Nanobody mutations against a ribbon-helix-helix antitoxin

Target, the ribbon-helix-helix domain antitoxin component of a toxin-antitoxin system: MEKKIKTGEKEVKMVSIKVTEDFLDKFDLSVRYEAGTVLEFDEERAQDVVGRGLAEYAEPELPQG

Starting nanobody (VHH), numbered sequentially along the chain: EVQLQASGGGLVQAGGSLRLSCAASGRTFSIYTMAWFRQAPGKEREFVTAIRVIDGSTSYTDSVKGRFTISRDNAKNTVYLEMNSLKPEDTAVYYCATEPPSGSGLPLRDSGYNYWGQGTQVTVSS

Modelled complex:
Amino acid sequence: MEKKIKTGEKEVKMVSIKVTEDFLDKFDLSVRYEAGTVLEFDEERAQDVVGRGLAEYAEPELPQG
Amino acid sequence: EVQLQASGGGLVQAGGSLRLSCAASGRTFSIYTMAWFRQAPGKEREFVTAIRVIDGSTSYTDSVKGRFTISRDNAKNTVYLEMNSLKPEDTAVYYCATEPPSGSGLPLRDSGYNYWGQGTQVTVSS
Repeated sequence: MEKKIKTGEKEVKMVSIKVTEDFLDKFDLSVRYEAGTVLEFDEERAQDVVGRGLAEYAEPELPQG
Repeated sequence: EVQLQASGGGLVQAGGSLRLSCAASGRTFSIYTMAWFRQAPGKEREFVTAIRVIDGSTSYTDSVKGRFTISRDNAKNTVYLEMNSLKPEDTAVYYCATEPPSGSGLPLRDSGYNYWGQGTQVTVSS
């Protein structure tokens, strides 16, 4: 687990999640995430949807190559 | 502490129109999203449409796209569902609902919503 230290520029870190229950993007309701889809969310959003049971953290995908 | 009141249901012939209203009281209109669900006899309650109250962003389930319009009147703490080109398949009890003001995802299942209005019956005859 990465420890966050206040020492520099703010960076947006992306994590992989797998959707477990269909939901809409709350900031843009025209965007629908379907169960089974693997997505990249920033850490704050990921923690929110995982904590609410809409998604789970995905295993890091092995990059092709 | 939050109260939602849905109204405007009725009996209408296929091809007809109805407008439903969902009035909120208490502190609920500062919440982010208002949604409509419906439940036909013998079926699970299903998502119909939602509106993000602050900016009017909307979503519709496929079966109602182009026929239903959701809108808001923030001064009256009210959301409307304008239903056009109604079909017998639209017959259901319609509920408005909202989630707590939080999060970055809007659930499509009824279990994700904590605040519900009483339903209003819409019956579409063929």

Every structure and binding outcome here was computed, and none was measured.

Mutant 1. S104D/P107A/L108F changed CDR3 of the starting design, which had no reliable placement on the target and so no contacts to assign. Here the mutations lowered predicted binding. The mutant could not be placed reliably either, leaving the drop unexplained. The starting design remained the current lead.

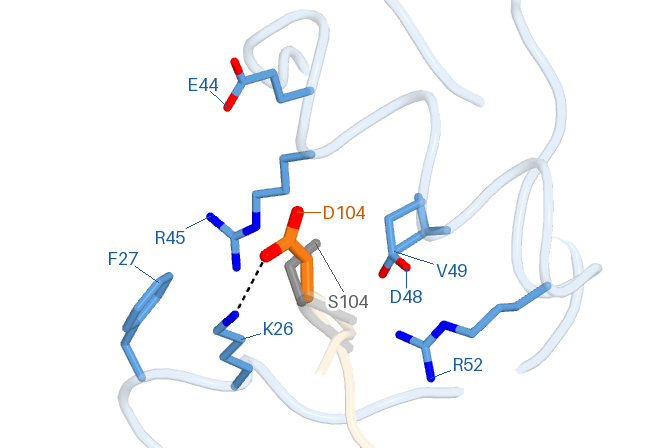
S104D near target Glu44, Arg45 and Asp48, with the old side chain gray, the new one orange and target residues blue. These views use one predicted model apiece and draw its polar contacts as dashes; the text goes by what most predictions agree on, which may be fewer bonds.

Mutant 2. S104Y changed the same unplaced serine on its own. On this prediction, binding was stronger, and the mutant became the current lead. The complex was now well defined: binder Tyr104 lay against target Phe27, Glu44, Arg45 and Asp48, hydrogen bonding to Glu44 and, through its backbone, to Asp48. The large ring probably supplied an anchor that serine could not.

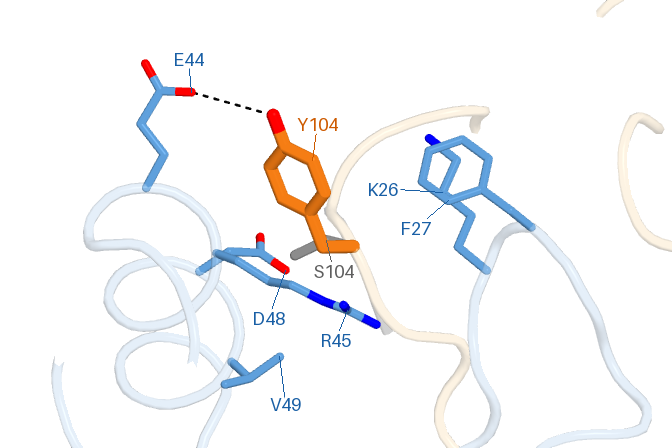
S104Y with target Phe27, Glu44, Arg45 and Asp48.

Mutant 3. P107Y/L108F replaced binder Pro107, which grazed target Phe23, Arg52 and Leu54, and binder Leu108, which rested on target Asp22, Phe23, Leu24 and Arg32. Predicted binding suffered, and the pair was dropped. The model no longer settled on a placement. The rings may have crowded the interface, or losing proline may have loosened CDR3.

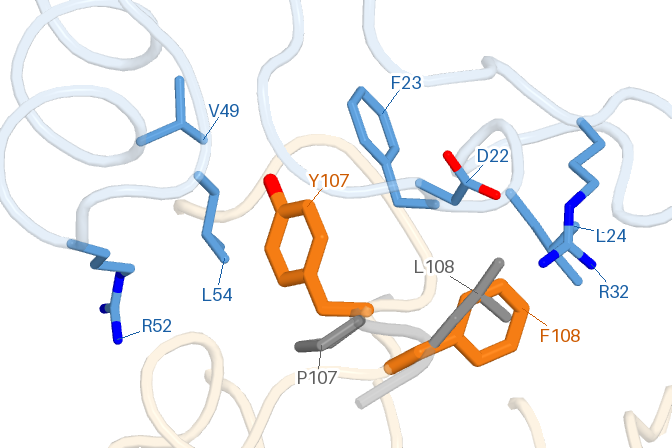
L108F and P107Y with target Asp22, Phe23, Leu24 and Arg52.

Mutant 4. L106F/P107N/L108Y altered those two positions along with binder Leu106, which contacted target Leu24 and Leu29 and made a main-chain hydrogen bond with Leu24. Set against the current lead, its predicted binding was far inferior, and it was discarded. The placement again became uncertain. This stretch seemed to help seat CDR3, though no single mutation could be blamed.

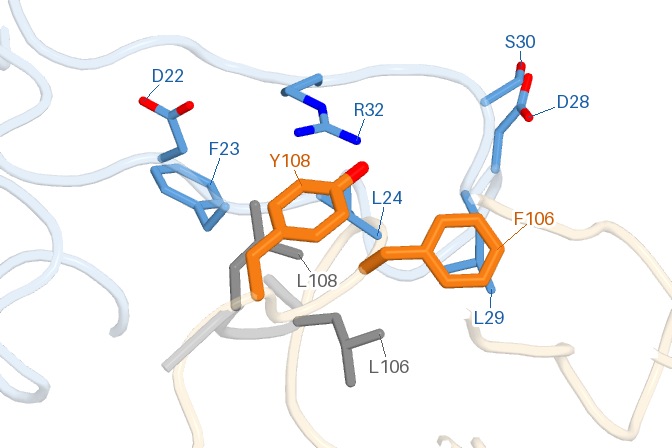
L108Y and L106F, laid onto the earlier design's pose, with target Phe23, Leu24, Leu29 and Arg32.

Mutant 5. G105D/N114D replaced binder Gly105, whose backbone hydrogen bonded to target Arg52, and binder Asn114, which had no lasting target contact. Here the pair raised predicted binding greatly and became the current lead. Asp105 kept the backbone bond, formed a salt bridge with target Arg45, hydrogen bonded to the target Lys26 backbone and packed against target Phe23, Lys26 and Val49. These gains apparently outweighed the nearby negative charges of target Asp25 and Asp48, and the loss of binder Tyr104's hydrogen bonds and Arg45 contact. Asp114 stayed off the interface.

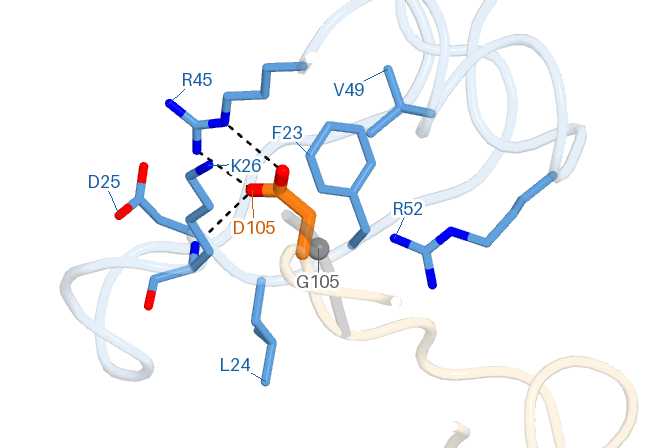
G105D with target Phe23, Lys26, Arg45, Val49 and Arg52.

Mutant 6. T58V/D105L changed CDR2 Thr58, which brushed target Leu29 and Ser30, and the salt-bridging binder Asp105. On this prediction, binding was weaker, so the current lead stood. Val58 touched the target as lightly as threonine had. Leu105 packed against target Phe23, Asp48, Val49, Arg52 and Leu54 but lacked aspartate's polar bonds. That loss was the likelier cause, and new bonds from elsewhere in CDR3 to target Lys26 did not make up for it.

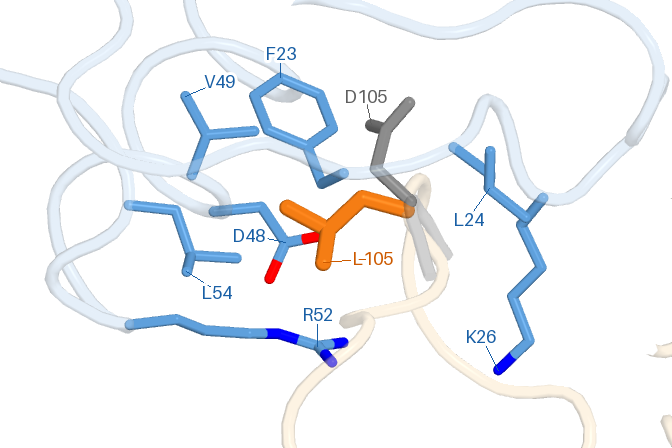
D105L with target Phe23, Asp48, Val49, Arg52 and Leu54.

Mutant 7. D105G alone removed the binder side chain that reached target Arg45 and Lys26. Predicted binding suffered badly, and aspartate was retained. Gly105 kept only the backbone bond to target Arg52, although binder Glu99 paired with target Lys26 and binder Tyr104 regained its bond to target Glu44. Because Asp114 was still present, this isolated Asp105 as a major contributor to the gain in mutant 5.

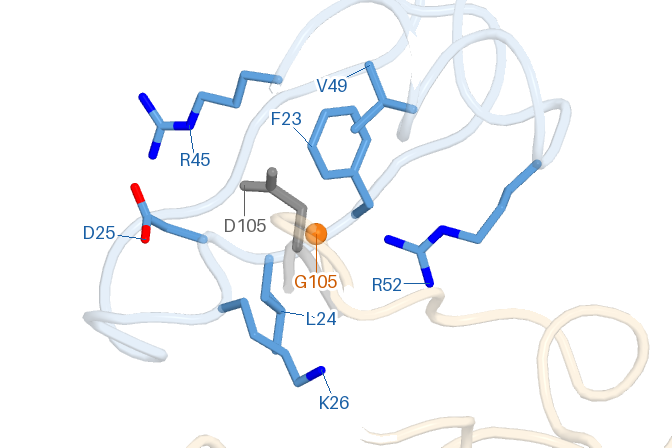
D105G with target Phe23, Lys26, Arg45 and Arg52.

Mutant 8. S57T/D105G combined the same reversion with a change to CDR2 Ser57, which just reached target Leu29. Against the current lead, predicted binding was far inferior, and neither mutation was kept. Thr57 sat more firmly on Leu29, plausibly through its extra methyl group, but this did not offset the missing aspartate.

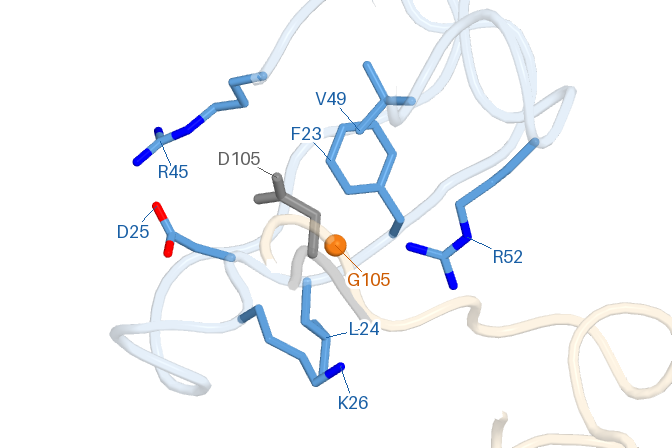
D105G with target Asp25, Lys26, Arg45 and Val49.

Mutant 9. Y32D/T58V/E99F changed CDR1 Tyr32, which had no persistent target contact, CDR2 Thr58, at the edge of target Leu29 and Ser30, and CDR3 Glu99, which grazed target Arg52. Here the mutations raised predicted binding, and all three entered the current lead. Each new residue touched the target as little as its predecessor, so the contacts did not explain the gain or single out its source.

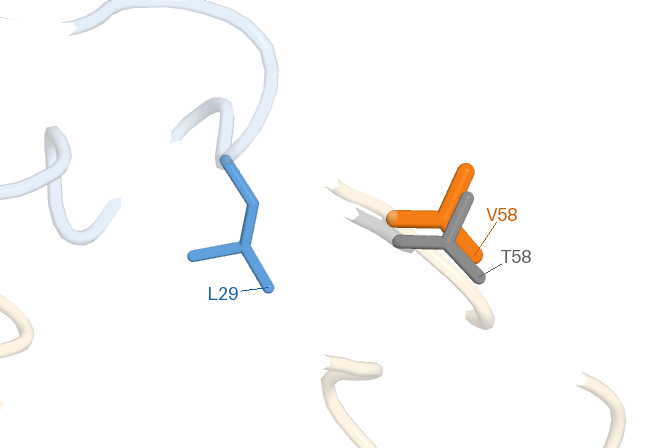
T58V beside target Leu29.

Mutant 10. V58T/Y104W/D105G changed the peripheral binder Val58, binder Tyr104, which now leaned only on target Asp48, and binder Asp105, the partner of target Arg45. On this prediction, binding was weaker, and the mutant was set aside. Thr58 remained peripheral, while Trp104 spread across target Lys26, Phe27, Glu44, Arg45 and Asp48. Gly105 made only glancing contacts, and binder Leu108 left target Phe23. The larger ring apparently could not replace the aspartate's bonds.

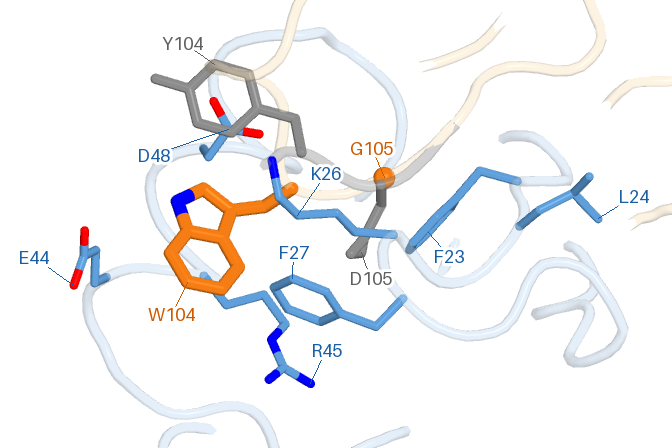
D105G and Y104W with target Lys26, Phe27, Glu44, Arg45 and Asp48.

Mutant 11. D105A/L106P/L108Y replaced binder Asp105, bonded to target Arg45, Lys26 and Arg52, and both binder leucines lying against target Leu24. Predicted binding suffered greatly, and the current lead was unchanged. Ala105 touched only target Phe23. Pro106 kept the main-chain bond to Leu24 but traded target Leu29 for Lys26, and binder Ser57 also lost its packing on Leu29. Tyr108 kept leucine's contacts. Losing aspartate probably combined with a poorer fit around Leu29.

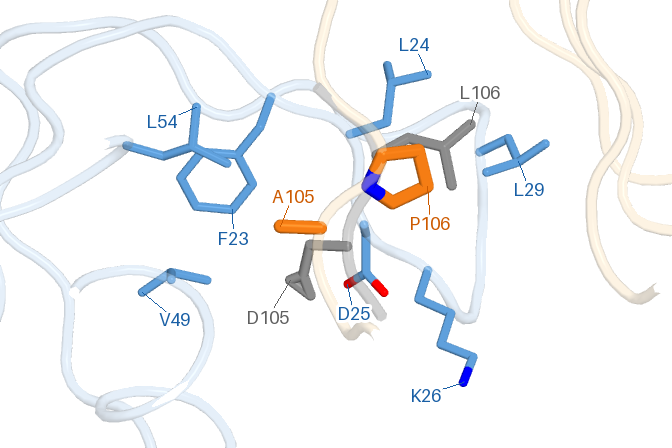
D105A and L106P with target Phe23, Leu24, Lys26 and Leu29.

Mutant 12. D105P put a proline where the binder's aspartate had engaged target Arg45, Lys26 and Arg52. Compared with the current lead, predicted binding was inferior, and proline was not adopted. Pro105 packed against target Phe23, Val49, Arg52 and Leu54, while binder Asp32, Pro100 and Pro101 picked up bonds to target Lys26. As with leucine, nonpolar packing seemed an incomplete substitute for the carboxylate.

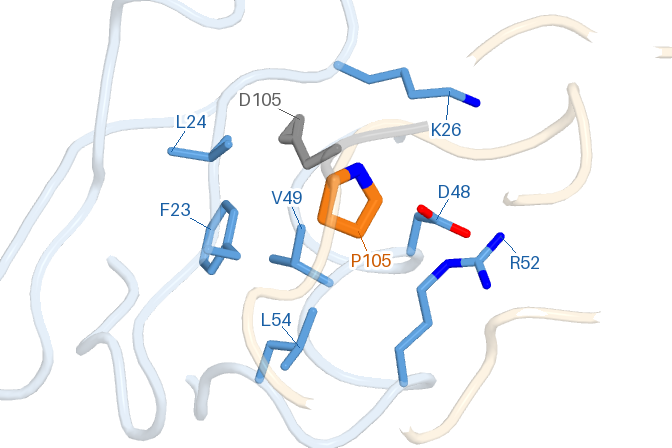
D105P with target Phe23, Val49, Arg52 and Leu54.

Mutant 13. R52K/S57N/L106F changed three binder residues that touched target Leu29. Binder Arg52 also packed on target Lys26 and hydrogen bonded to its backbone, Ser57 bonded to the Leu29 backbone, and Leu106 held target Leu24. Here the mutations lowered predicted binding and were dropped. The hydrogen bonds all survived; binder Lys52 stopped packing on target Lys26, and Phe106 began to. Such small shifts gave no clear reason for the decline.

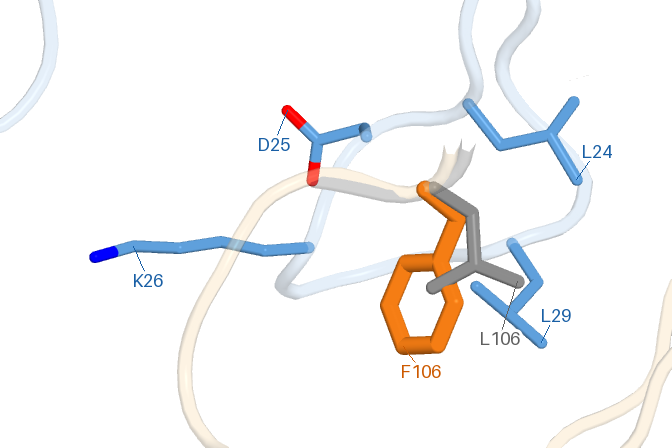
L106F with target Leu24, Asp25, Lys26 and Leu29.

Mutant 14. D105G removed the binder's link to target Arg45, this time with Asp32, Val58 and Phe99 in place. On this prediction, binding was weaker, and Asp105 stayed. Glycine only skimmed the site, and binder Leu108 lost target Phe23. Binder Tyr104 bonded to target Glu44 and binder Pro101 to target Lys26, evidently without making up the difference.

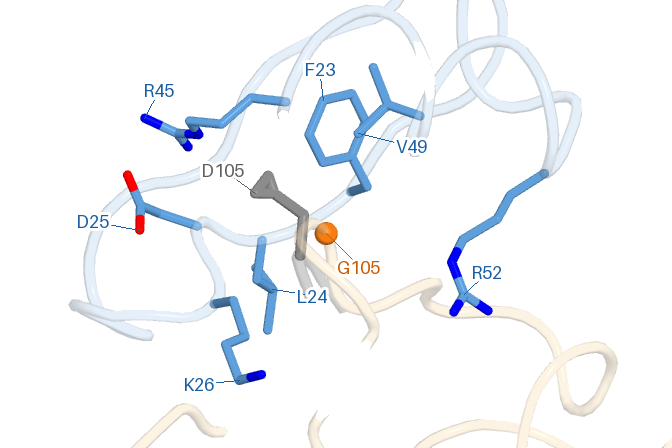
D105G with target Phe23, Leu24, Lys26 and Arg45.

Mutant 15. Y104R replaced the binder tyrosine that rested on target Asp48. Predicted binding improved, and the mutant became the current lead. Arg104 formed a salt bridge with Asp48 and packed against target Arg52 despite their like charges. Turning a simple contact into a charge pair probably accounted for the gain. Binder Arg104 and Asp105 now complemented Asp48 and Arg45 on the target helix.

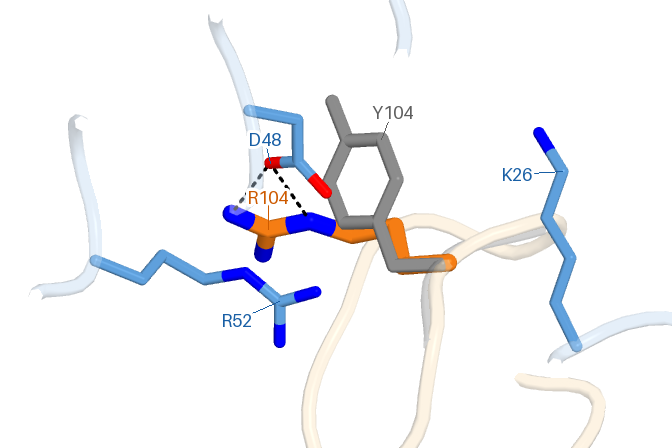
Y104R with target Lys26, Asp48 and Arg52.

Mutant 16. D105G removed the aspartate paired with target Arg45, now with binder Arg104 beside it. Set against the current lead, predicted binding was far inferior, and the mutation was rejected. Gly105 made only faint contacts, and Arg104 lost its salt bridge to target Asp48. Binder Arg52 also lost its bond to target Lys26 and its packing on target Leu29, though binder Asp32 paired with Lys26. Asp105 thus appeared to hold other interface residues in position as well.

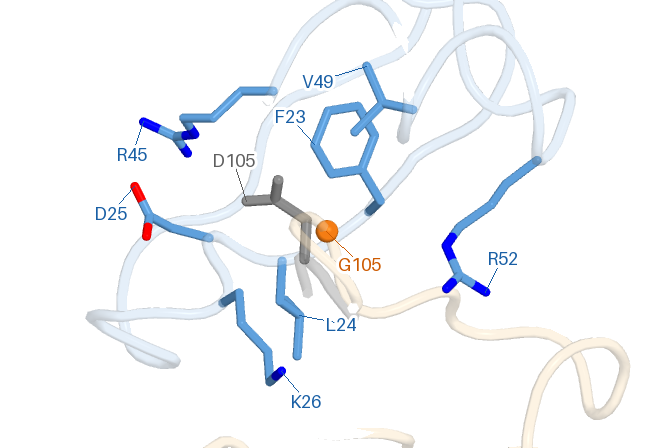
D105G with target Phe23, Lys26, Arg45, Val49 and Arg52.

The best design overall was mutant 15, carrying Y32D/T58V/E99F/S104R/G105D/N114D. It had a confidently modelled interface and far better predicted binding than the start.

Final sequence: EVQLQASGGGLVQAGGSLRLSCAASGRTFSIDTMAWFRQAPGKEREFVTAIRVIDGSVSYTDSVKGRFTISRDNAKNTVYLEMNSLKPEDTAVYYCATFPPSGRDLPLRDSGYDYWGQGTQVTVSS

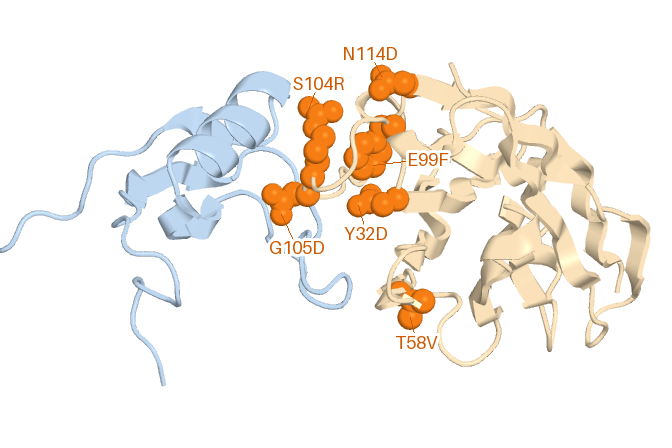
The whole final complex, with the target pale blue, the binder pale orange and the side chains that differ from the start as orange spheres.

The predictions favored a binder that matched the charges of the target helix while gripping the loop region from Glu21 to Arg32. Aspartate at binder position 105 had the strongest support, pairing with target Arg45 and bonding to the target Lys26 backbone. Position 104 favored a large side chain, with tyrosine preferred to serine and arginine, opposite target Asp48, preferred to tyrosine.

Along the loop, the best model used binder Leu106 and Leu108 for nonpolar packing around target Phe23, Leu24 and Leu29, and binder Arg109 for a salt bridge to target Glu21. Binder Arg52 and Gly103 hydrogen bonded to target Lys26, and binder Ser57 and Ser59 to the target Leu29 backbone. None of these residues was varied alone, so their individual importance remained uncertain.

The predictions argued against glycine or a nonpolar residue at binder position 105, even when other contacts grew. They also suggested caution with aromatic rings at binder positions 106 to 108, which appeared only in combinations predicted to bind more weakly.